An acidic protein surface is awkward to bind: its carboxylates are well hydrated, and a partner has to make up for the water it displaces. That was the problem posed by this site on an ankyrin repeat-containing protein from Actinomycetes, whose helices are crowded with aspartate and glutamate.

Target sequence: MTEIELSALREQAANGDSTALDLLIELAGERGDMDELRRLADNGSSDAADQLIELATELGDMNELRRLADNGNITAAEQLMELTEE

Starting minibinder, 94 residues: SRLLEGLSEDERRIVEAFLRLLRLVEEEGEDDVKFRIRLKNPEAYRRAKEVAAEILRERGYEVVAFGRRIFAKTRRGEIAVLISKFGTIKVRRQ

Backbone model:
């Protein structure tokens, strides 16, 4: 996907297009683009936050999970506890 | 159900969780429901997603799959289903 096409998709999502947002989240997850997922999550997308949590778990990025939990994300806190339970 | 025959344990657990969430949305008025399963085999989601899509088609939905998501439409509306390799299942009315 070209940079122009990606920019158009981002504009559509910013304008409230829920399908465009879903596609951005899936593309970011496929590419392992943590920065894109974080930006979408910080802008209010709970689905992006869930994908970010899943990608962080896969990569073993405990710092990302801790950041989300510290900011009040209950799913991240639950996932962090599950990963640290023995 | 015949669609559950031949599935691994993790695949079956995902499909059964999906069915429970779908019932909540279709029959009990819920708009956005989520469940998470601890999977032993993270690749189980692939076949489970195929089965979930087939179940939705059998119920009359027009189905499009992309990534972890299934978009399912009828004349009454659209639902989005997410099934991930980490055992997250979501069903959401769009």
């Amino acid at each position: 996907m070209t940079e122009i096409e990606l920019s158009a998709l981002r504009e559509q999502a910013a304008n409230g297009d829920s399908t465009a947002l879903d596609l951005l989240i899936e593309l970011a997850g496929e590419r392992g683009d943590m920065d894109e997922l974080r930006r979408l999550a910080d802008n209010g997308s709970s689905d992006a936050a869930d994908q970010l949590i899943e990608l962080a778990t896969e990569l073993g990025d405990m710092n990302e999970l801790r950041r989300l939990a510290d900011n009040g994300n209950i799913t991240a806190a639950e996932q962090l506890m599950e990963l640290t339970e023995e | 159900s015949r669609l559950l025959e031949g599935l691994s344990e993790d695949e079956r657990r995902i499909v059964e969780a999906f069915l429970r969430l779908l019932r909540l949305v279709e029959e009990e008025g819920e708009d956005d429901v989520k469940f998470r399963i601890r999977l032993k085999n993270p690749e189980a989601y692939r076949r489970a997603k195929e089965v979930a899509a087939e179940i939705l088609r059998e119920r009359g939905y027009e189905v499009v799959a992309f990534g972890r998501r299934i978009f399912a439409k009828t004349r009454r509306g659209e639902i989005a289903v997410l099934i991930s390799k980490f055992g997250t299942i979501k069903v959401r009315r769009q």

Every structure and binding verdict here was computed, not measured. Each mutant was made from the template, meaning the best design so far, and only a predicted improvement was carried forward. Replacements were always in the binder.

The mutant with Arg68 to Asn and Arg69 to Ile was compared with the template, and its predicted binding was worse. Arg68 had formed salt bridges with the target's Glu26 and Glu54, and Arg69 with Glu26 and Asp47. No reliable pose emerged, plausibly because of the lost charge pairing, though neither replacement could be blamed alone.

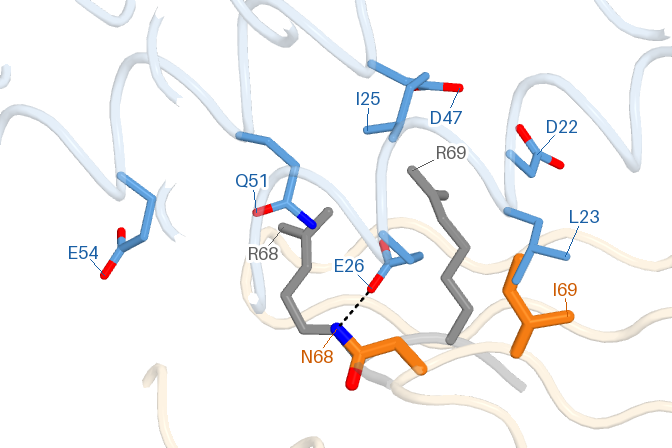
Arg68 to Asn and Arg69 to Ile, with old side chains gray, new ones orange, and target residues including Glu26, Asp47 and Glu54 blue. These views use one predicted model apiece and draw its polar contacts as dashes; a bond that most other predictions lack is treated as absent in the text.

Phe66 to Leu with Lys90 to Arg was predicted to be on par with the template. Leucine still lay against the target's Leu23 and Glu26 but missed Leu27, while Arg90 kept the bridge to Asp47 and lost Asp50. New contacts, including a hydrogen bond from binder Arg36 to target Thr75, may have compensated.

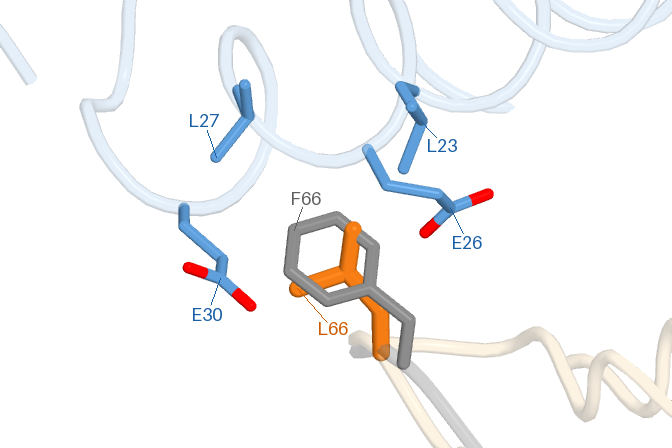
Phe66 to Leu beside target Leu23, Glu26 and Leu27.

By the model's reckoning, Arg68 to His with Arg69 to Phe made a weaker binder. Its placement was uncertain, and these largely uncharged rings were presumably poor substitutes among the target's Glu26, Asp47 and Glu54.

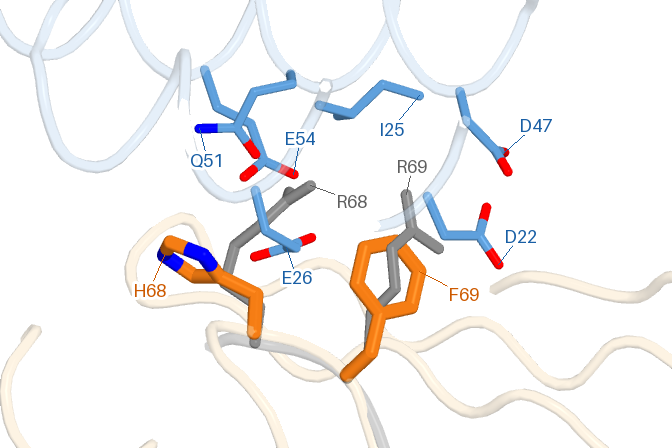
Arg68 to His and Arg69 to Phe, overlaid on the template's pose near target Glu26 and Asp47.

Engineered into the template, Asp10 to Glu preserved predicted binding. Neither residue, in the binder's first helix, made a lasting contact with the target.

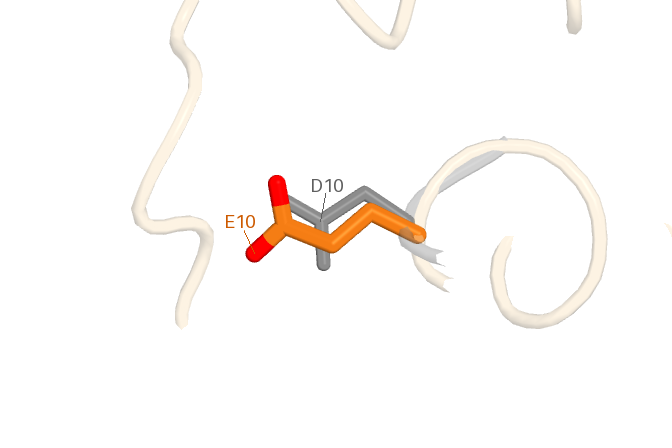
Asp10 to Glu, with the template overlaid on the new pose and no target residue nearby.

Arg68 to Lys, Arg69 to Ala and Phe86 to Trp together appeared to compromise modelled binding, leaving no dependable pose. Lysine kept its position's charge, but alanine could not reproduce Arg69's bridges, and tryptophan enlarged a loop residue that had rested on target Glu54 and Thr57. The effects could not be separated.

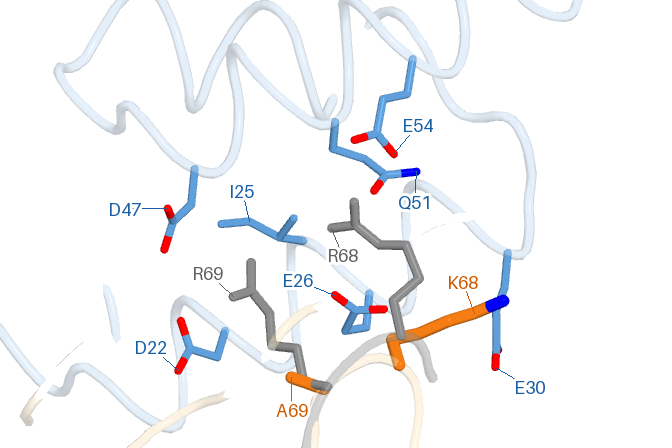
Arg68 to Lys and Arg69 to Ala, overlaid on the template's pose near target Glu26, Asp47 and Glu54.

Phe71 to Trp was a predicted improvement and became the template. On the third strand, phenylalanine had simply leaned on the target's Asp22. Tryptophan kept that contact, reached Leu23 and hydrogen-bonded to Asp22, suggesting that a larger ring with an NH donor suited this partly acidic, partly greasy patch.

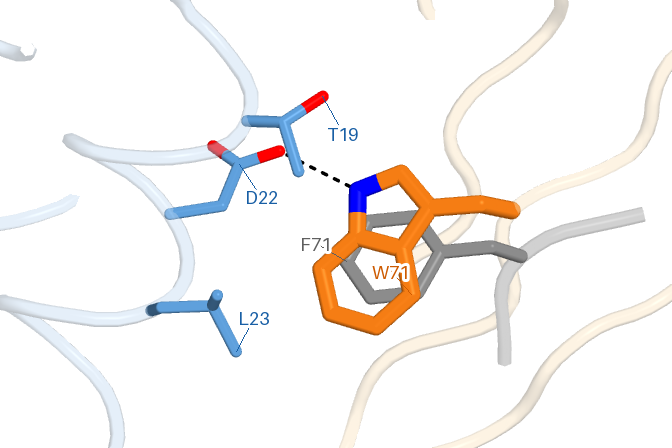
Phe71 to Trp beside target Thr19, Asp22 and Leu23.

The Arg68 to Pro mutant was assessed next, and its computed binding was far worse, with no trustworthy pose. Besides its salt bridges, this loop residue had hydrogen-bonded through its backbone to the target's Glu26. Proline lacks an amide hydrogen and restricts the backbone, so it probably disrupted that bond or the loop's shape.

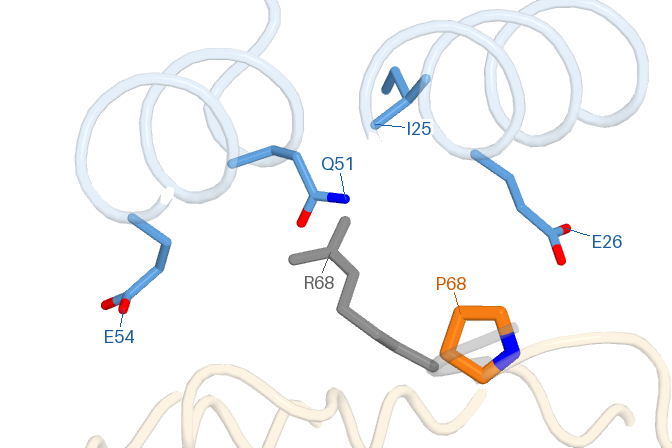
Arg68 to Pro near target Glu26, Gln51 and Glu54.

Phe86 to Tyr, Thr88 to Val and Arg92 to Met gave what was expected to be a poorer binder, one that could not be placed reliably. Arg92 had bridged the target's Asp22 and Asp47, making its lost charge a reasonable suspect. Thr88 had only grazed Asp50 and Glu54, but neither its replacement nor the added hydroxyl at 86 could be cleared.

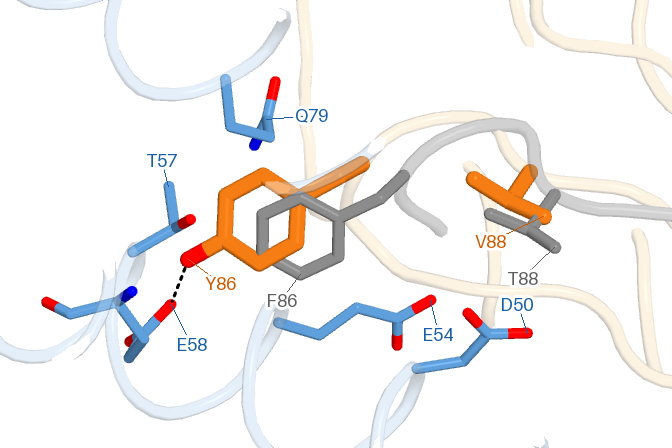
Phe86 to Tyr and Thr88 to Val near target Asp50, Glu54 and Thr57.

The model rated Arg68 to Tyr, Arg69 to Lys and Phe86 to Lys a much weaker combination and found no convincing pose. In the template, Arg69 paired with the target's Asp22, Glu26 and Asp47, while Phe86 covered Glu54, Thr57 and Glu58. Net charge was unchanged, so shape and charge placement apparently mattered.

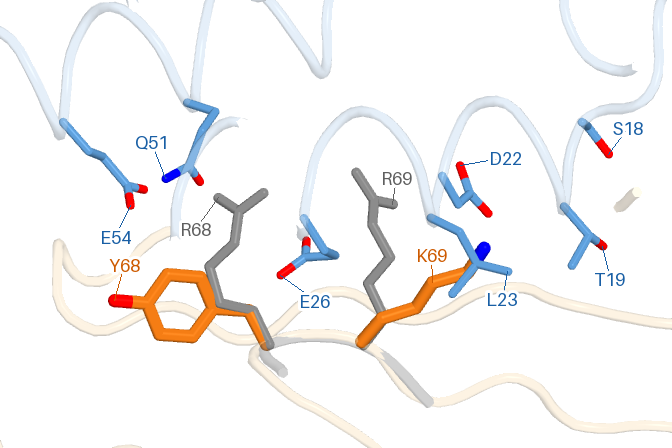
Arg68 to Tyr and Arg69 to Lys, overlaid on the template's pose near target Asp22 and Glu26.

Introduced together, Phe66 to Arg, Arg68 to Thr and Arg92 to Lys tightened predicted binding, and all were carried forward. Arg66, on the second strand, traded packing against the target's Leu23, Glu26 and Leu27 for a salt bridge to Glu30. Thr68 gave up arginine's bridges but held Glu26 through both backbone and side chain, and Lys92 bridged only Asp22. No single replacement earned the credit, but arginine at 68 was evidently dispensable here.

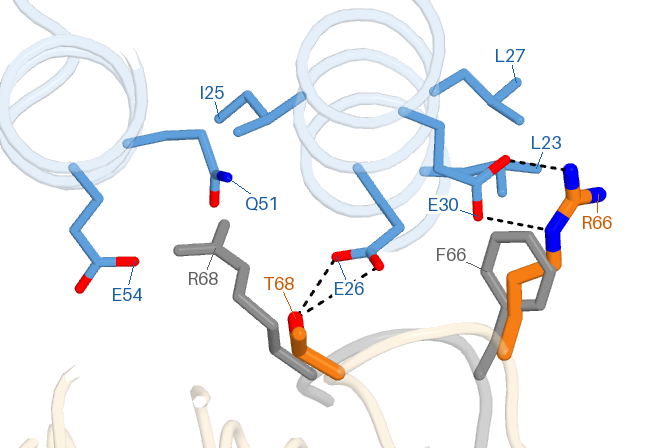
Phe66 to Arg and Arg68 to Thr near target Glu26, Leu27 and Glu30.

Glu78 to Lys with Lys85 to Thr appeared to weaken computed binding. Thr85 hydrogen-bonded to the target's Glu54 but lost the salt bridge to Glu58, and binder position 78 lost its hydrogen bond to target Thr19. Binder Arg69 also lost its bridge to Asp22. Any of these could have contributed.

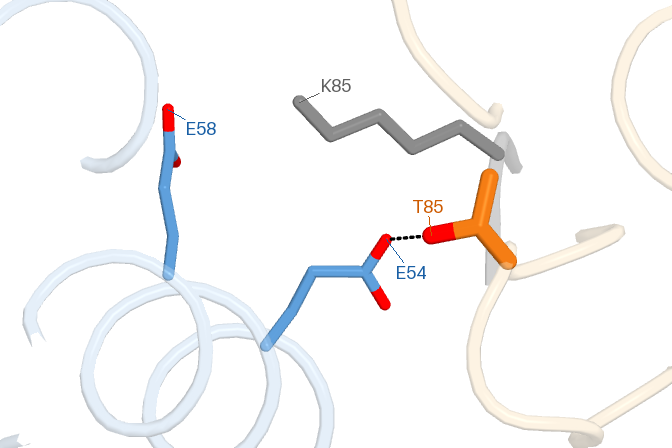
Lys85 to Thr beside target Glu54 and Glu58.

Arg69 to Gln, Trp71 to Tyr and Ser84 to Thr marked a large predicted regression, without a credible pose. Neutral glutamine could not replace Arg69's salt bridges, a likely cause, although the hydrogen bonds from Trp71 to target Asp22 and from Ser84 to target Glu54 were also at stake.

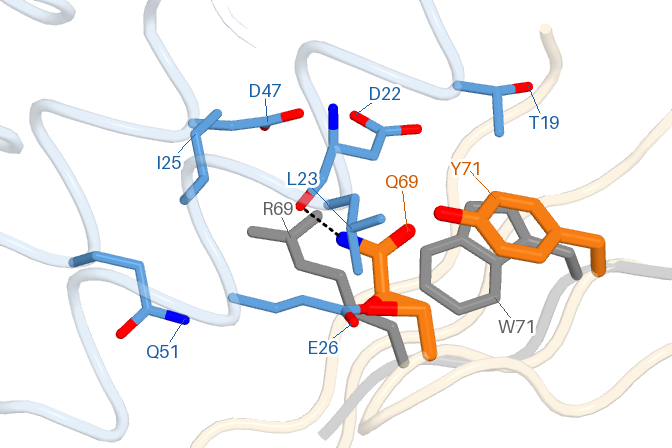
Arg69 to Gln and Trp71 to Tyr near target Asp22, Glu26 and Asp47.

The mutant with Arg66 to Met, Phe86 to Glu and Gln94 to Glu was judged far worse in predicted binding, and its pose was unresolved. It removed the charge paired with the target's Glu30 and put carboxylates where the template touched Glu54 and Asp22, so repulsion was a plausible explanation.

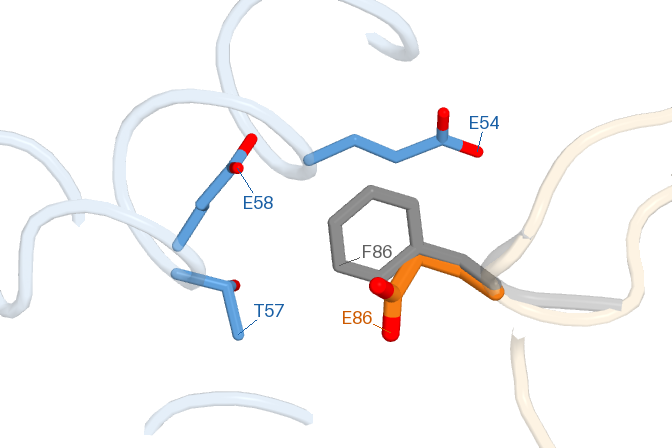
Phe86 to Glu, overlaid on the template's pose beside target Glu54, Thr57 and Glu58.

Thr68 to His with Phe86 to His was expected to match the template. His68 retained only the backbone bond to the target's Glu26. His86 kept a ring against Glu54 and Thr57 and added hydrogen bonds to Glu54 and Glu58, perhaps offsetting that loss and binder Arg69's departure from Asp22.

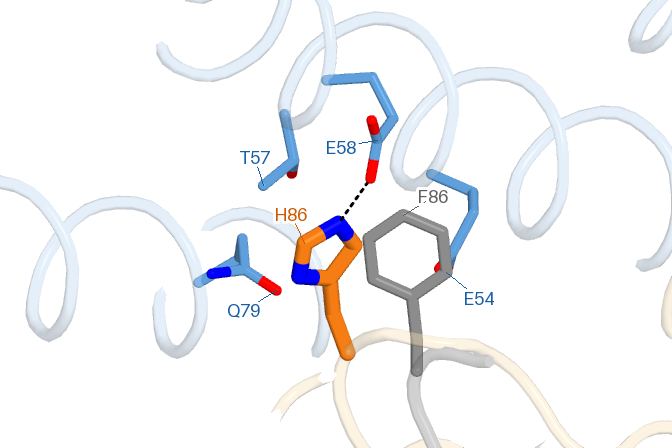
Phe86 to His beside target Glu54, Thr57 and Glu58.

According to the model, Lys85 to Val made a much weaker binder. The loop lysine had paired with the target's Glu58, whereas valine found no stable partner. As a lone replacement, this was good evidence that the salt bridge mattered.

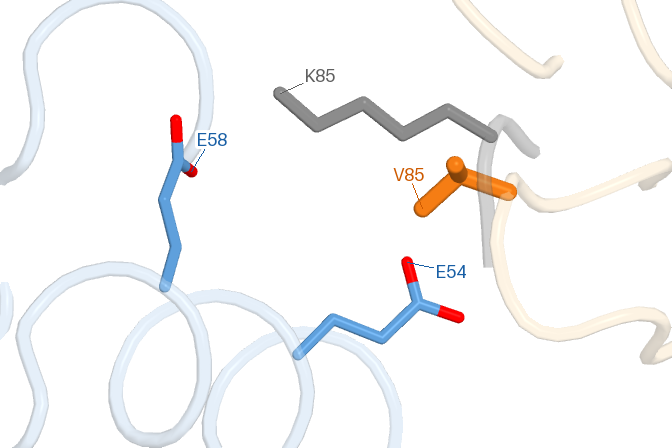
Lys85 to Val near target Glu54 and Glu58.

Built into the template, Lys85 to Glu, Thr88 to Asn and Lys92 to Arg loosened predicted binding. Arg92 added a bridge to the target's Asp47, but Glu85 lost Glu58 and Asn88 lost threonine's hydrogen bond to Glu54. The binder shifted, and its Lys34 left target Asp50. Charge reversal at 85 probably contributed.

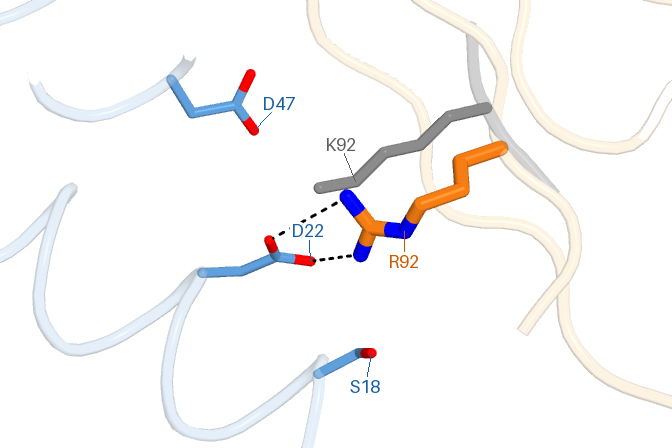
Lys92 to Arg near target Ser18, Asp22 and Asp47.

Arg69 to Phe, Lys85 to Ser and Lys90 to Arg appeared to damage modelled binding severely. No pose was reliable, but the first two replacements removed charged partners of the target's Asp22, Glu26, Asp47 and Glu58, in keeping with earlier losses at both positions.

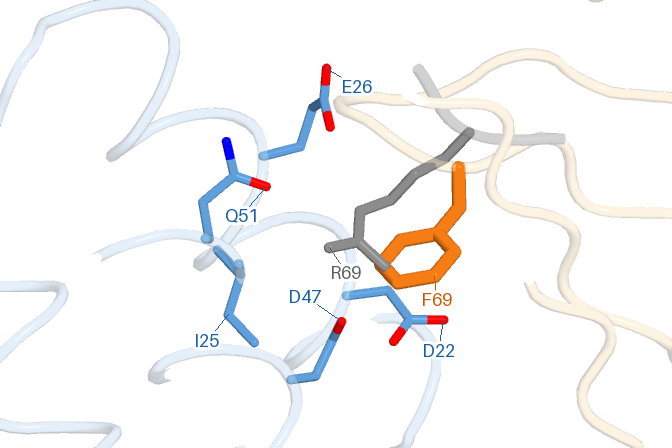
Arg69 to Phe, overlaid on the template's pose near target Asp22, Glu26 and Asp47.

Glu78 to Asp with Gln94 to Met was a predicted step backward. The shorter aspartate no longer hydrogen-bonded to the target's Thr19, and methionine exchanged a hydrogen bond to Asp22 for contact with Ser18 and Thr19. Binder Arg69 also lost Asp47, so the new packing seemingly failed to repay the polar losses.

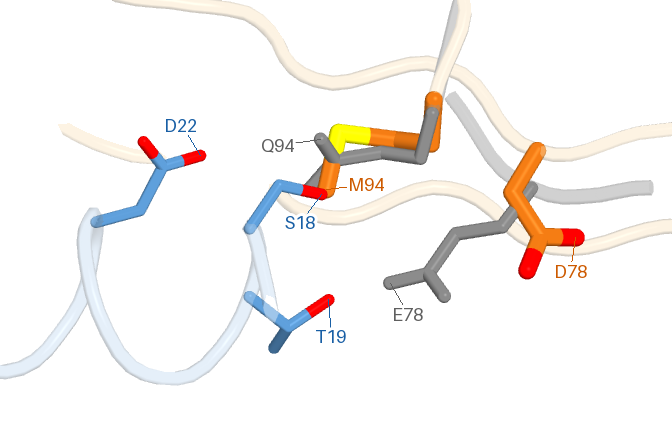
Glu78 to Asp and Gln94 to Met near target Ser18, Thr19 and Asp22.

The mutant with Arg46 to Leu and Ser84 to Tyr was set against the template, and its predicted binding was far better, so both replacements were kept. On the fourth strand, serine had hydrogen-bonded to the target's Glu54, whereas tyrosine spread across Asp50, Gln51 and Glu54. Binder Arg36 gained contacts with target Glu78 and Gln79, although Trp71 lost its bond to Asp22. Position 46, in the second helix, had no persistent target contact before or after, making tyrosine the likelier cause, though it was never tested alone.

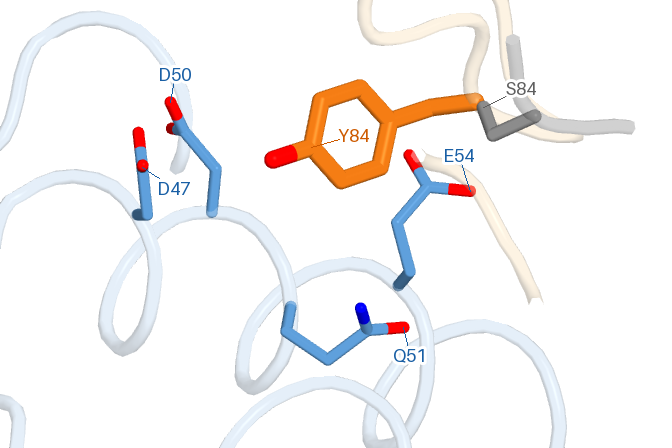
Ser84 to Tyr beside target Asp50, Gln51 and Glu54.

That mutant was the best design overall, with a confidently modelled interface and predicted binding far better than the start. It carried Arg46 to Leu, Phe66 to Arg, Arg68 to Thr, Phe71 to Trp, Ser84 to Tyr and Arg92 to Lys.

Final sequence: SRLLEGLSEDERRIVEAFLRLLRLVEEEGEDDVKFRIRLKNPEAYLRAKEVAAEILRERGYEVVARGTRIWAKTRRGEIAVLIYKFGTIKVKRQ

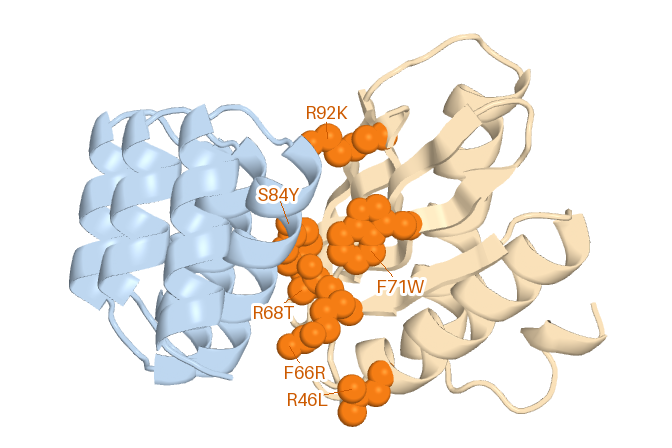
The final complex, with the target pale blue, the binder pale orange and side chains that differ from the start as orange spheres.

The predictions favored positive side chains placed against particular target acids. The best supported were Arg69, facing Asp22, Glu26 and Asp47, and Lys85, facing Glu58: every mutant replacing either fared worse. In the final model, binder Arg66 also paired with target Glu30, Lys34, Lys90 and Lys92 served the Asp47 and Asp50 patch, and Arg36 and Arg38 reached the target's Glu78, Glu82 and Glu85.

Among those charges, the predictions favored rings lying across the target's helix around Glu54, with tyrosine at binder position 84 and phenylalanine or histidine at 86. Tryptophan at 71 helped when introduced, though its contacts did not persist. Position 68 accepted arginine, threonine or histidine in designs that kept its backbone bond to target Glu26. The changes to avoid were proline at 68, loss of Arg69 or Lys85 and, judging from combined replacements, new carboxylates facing the target's own.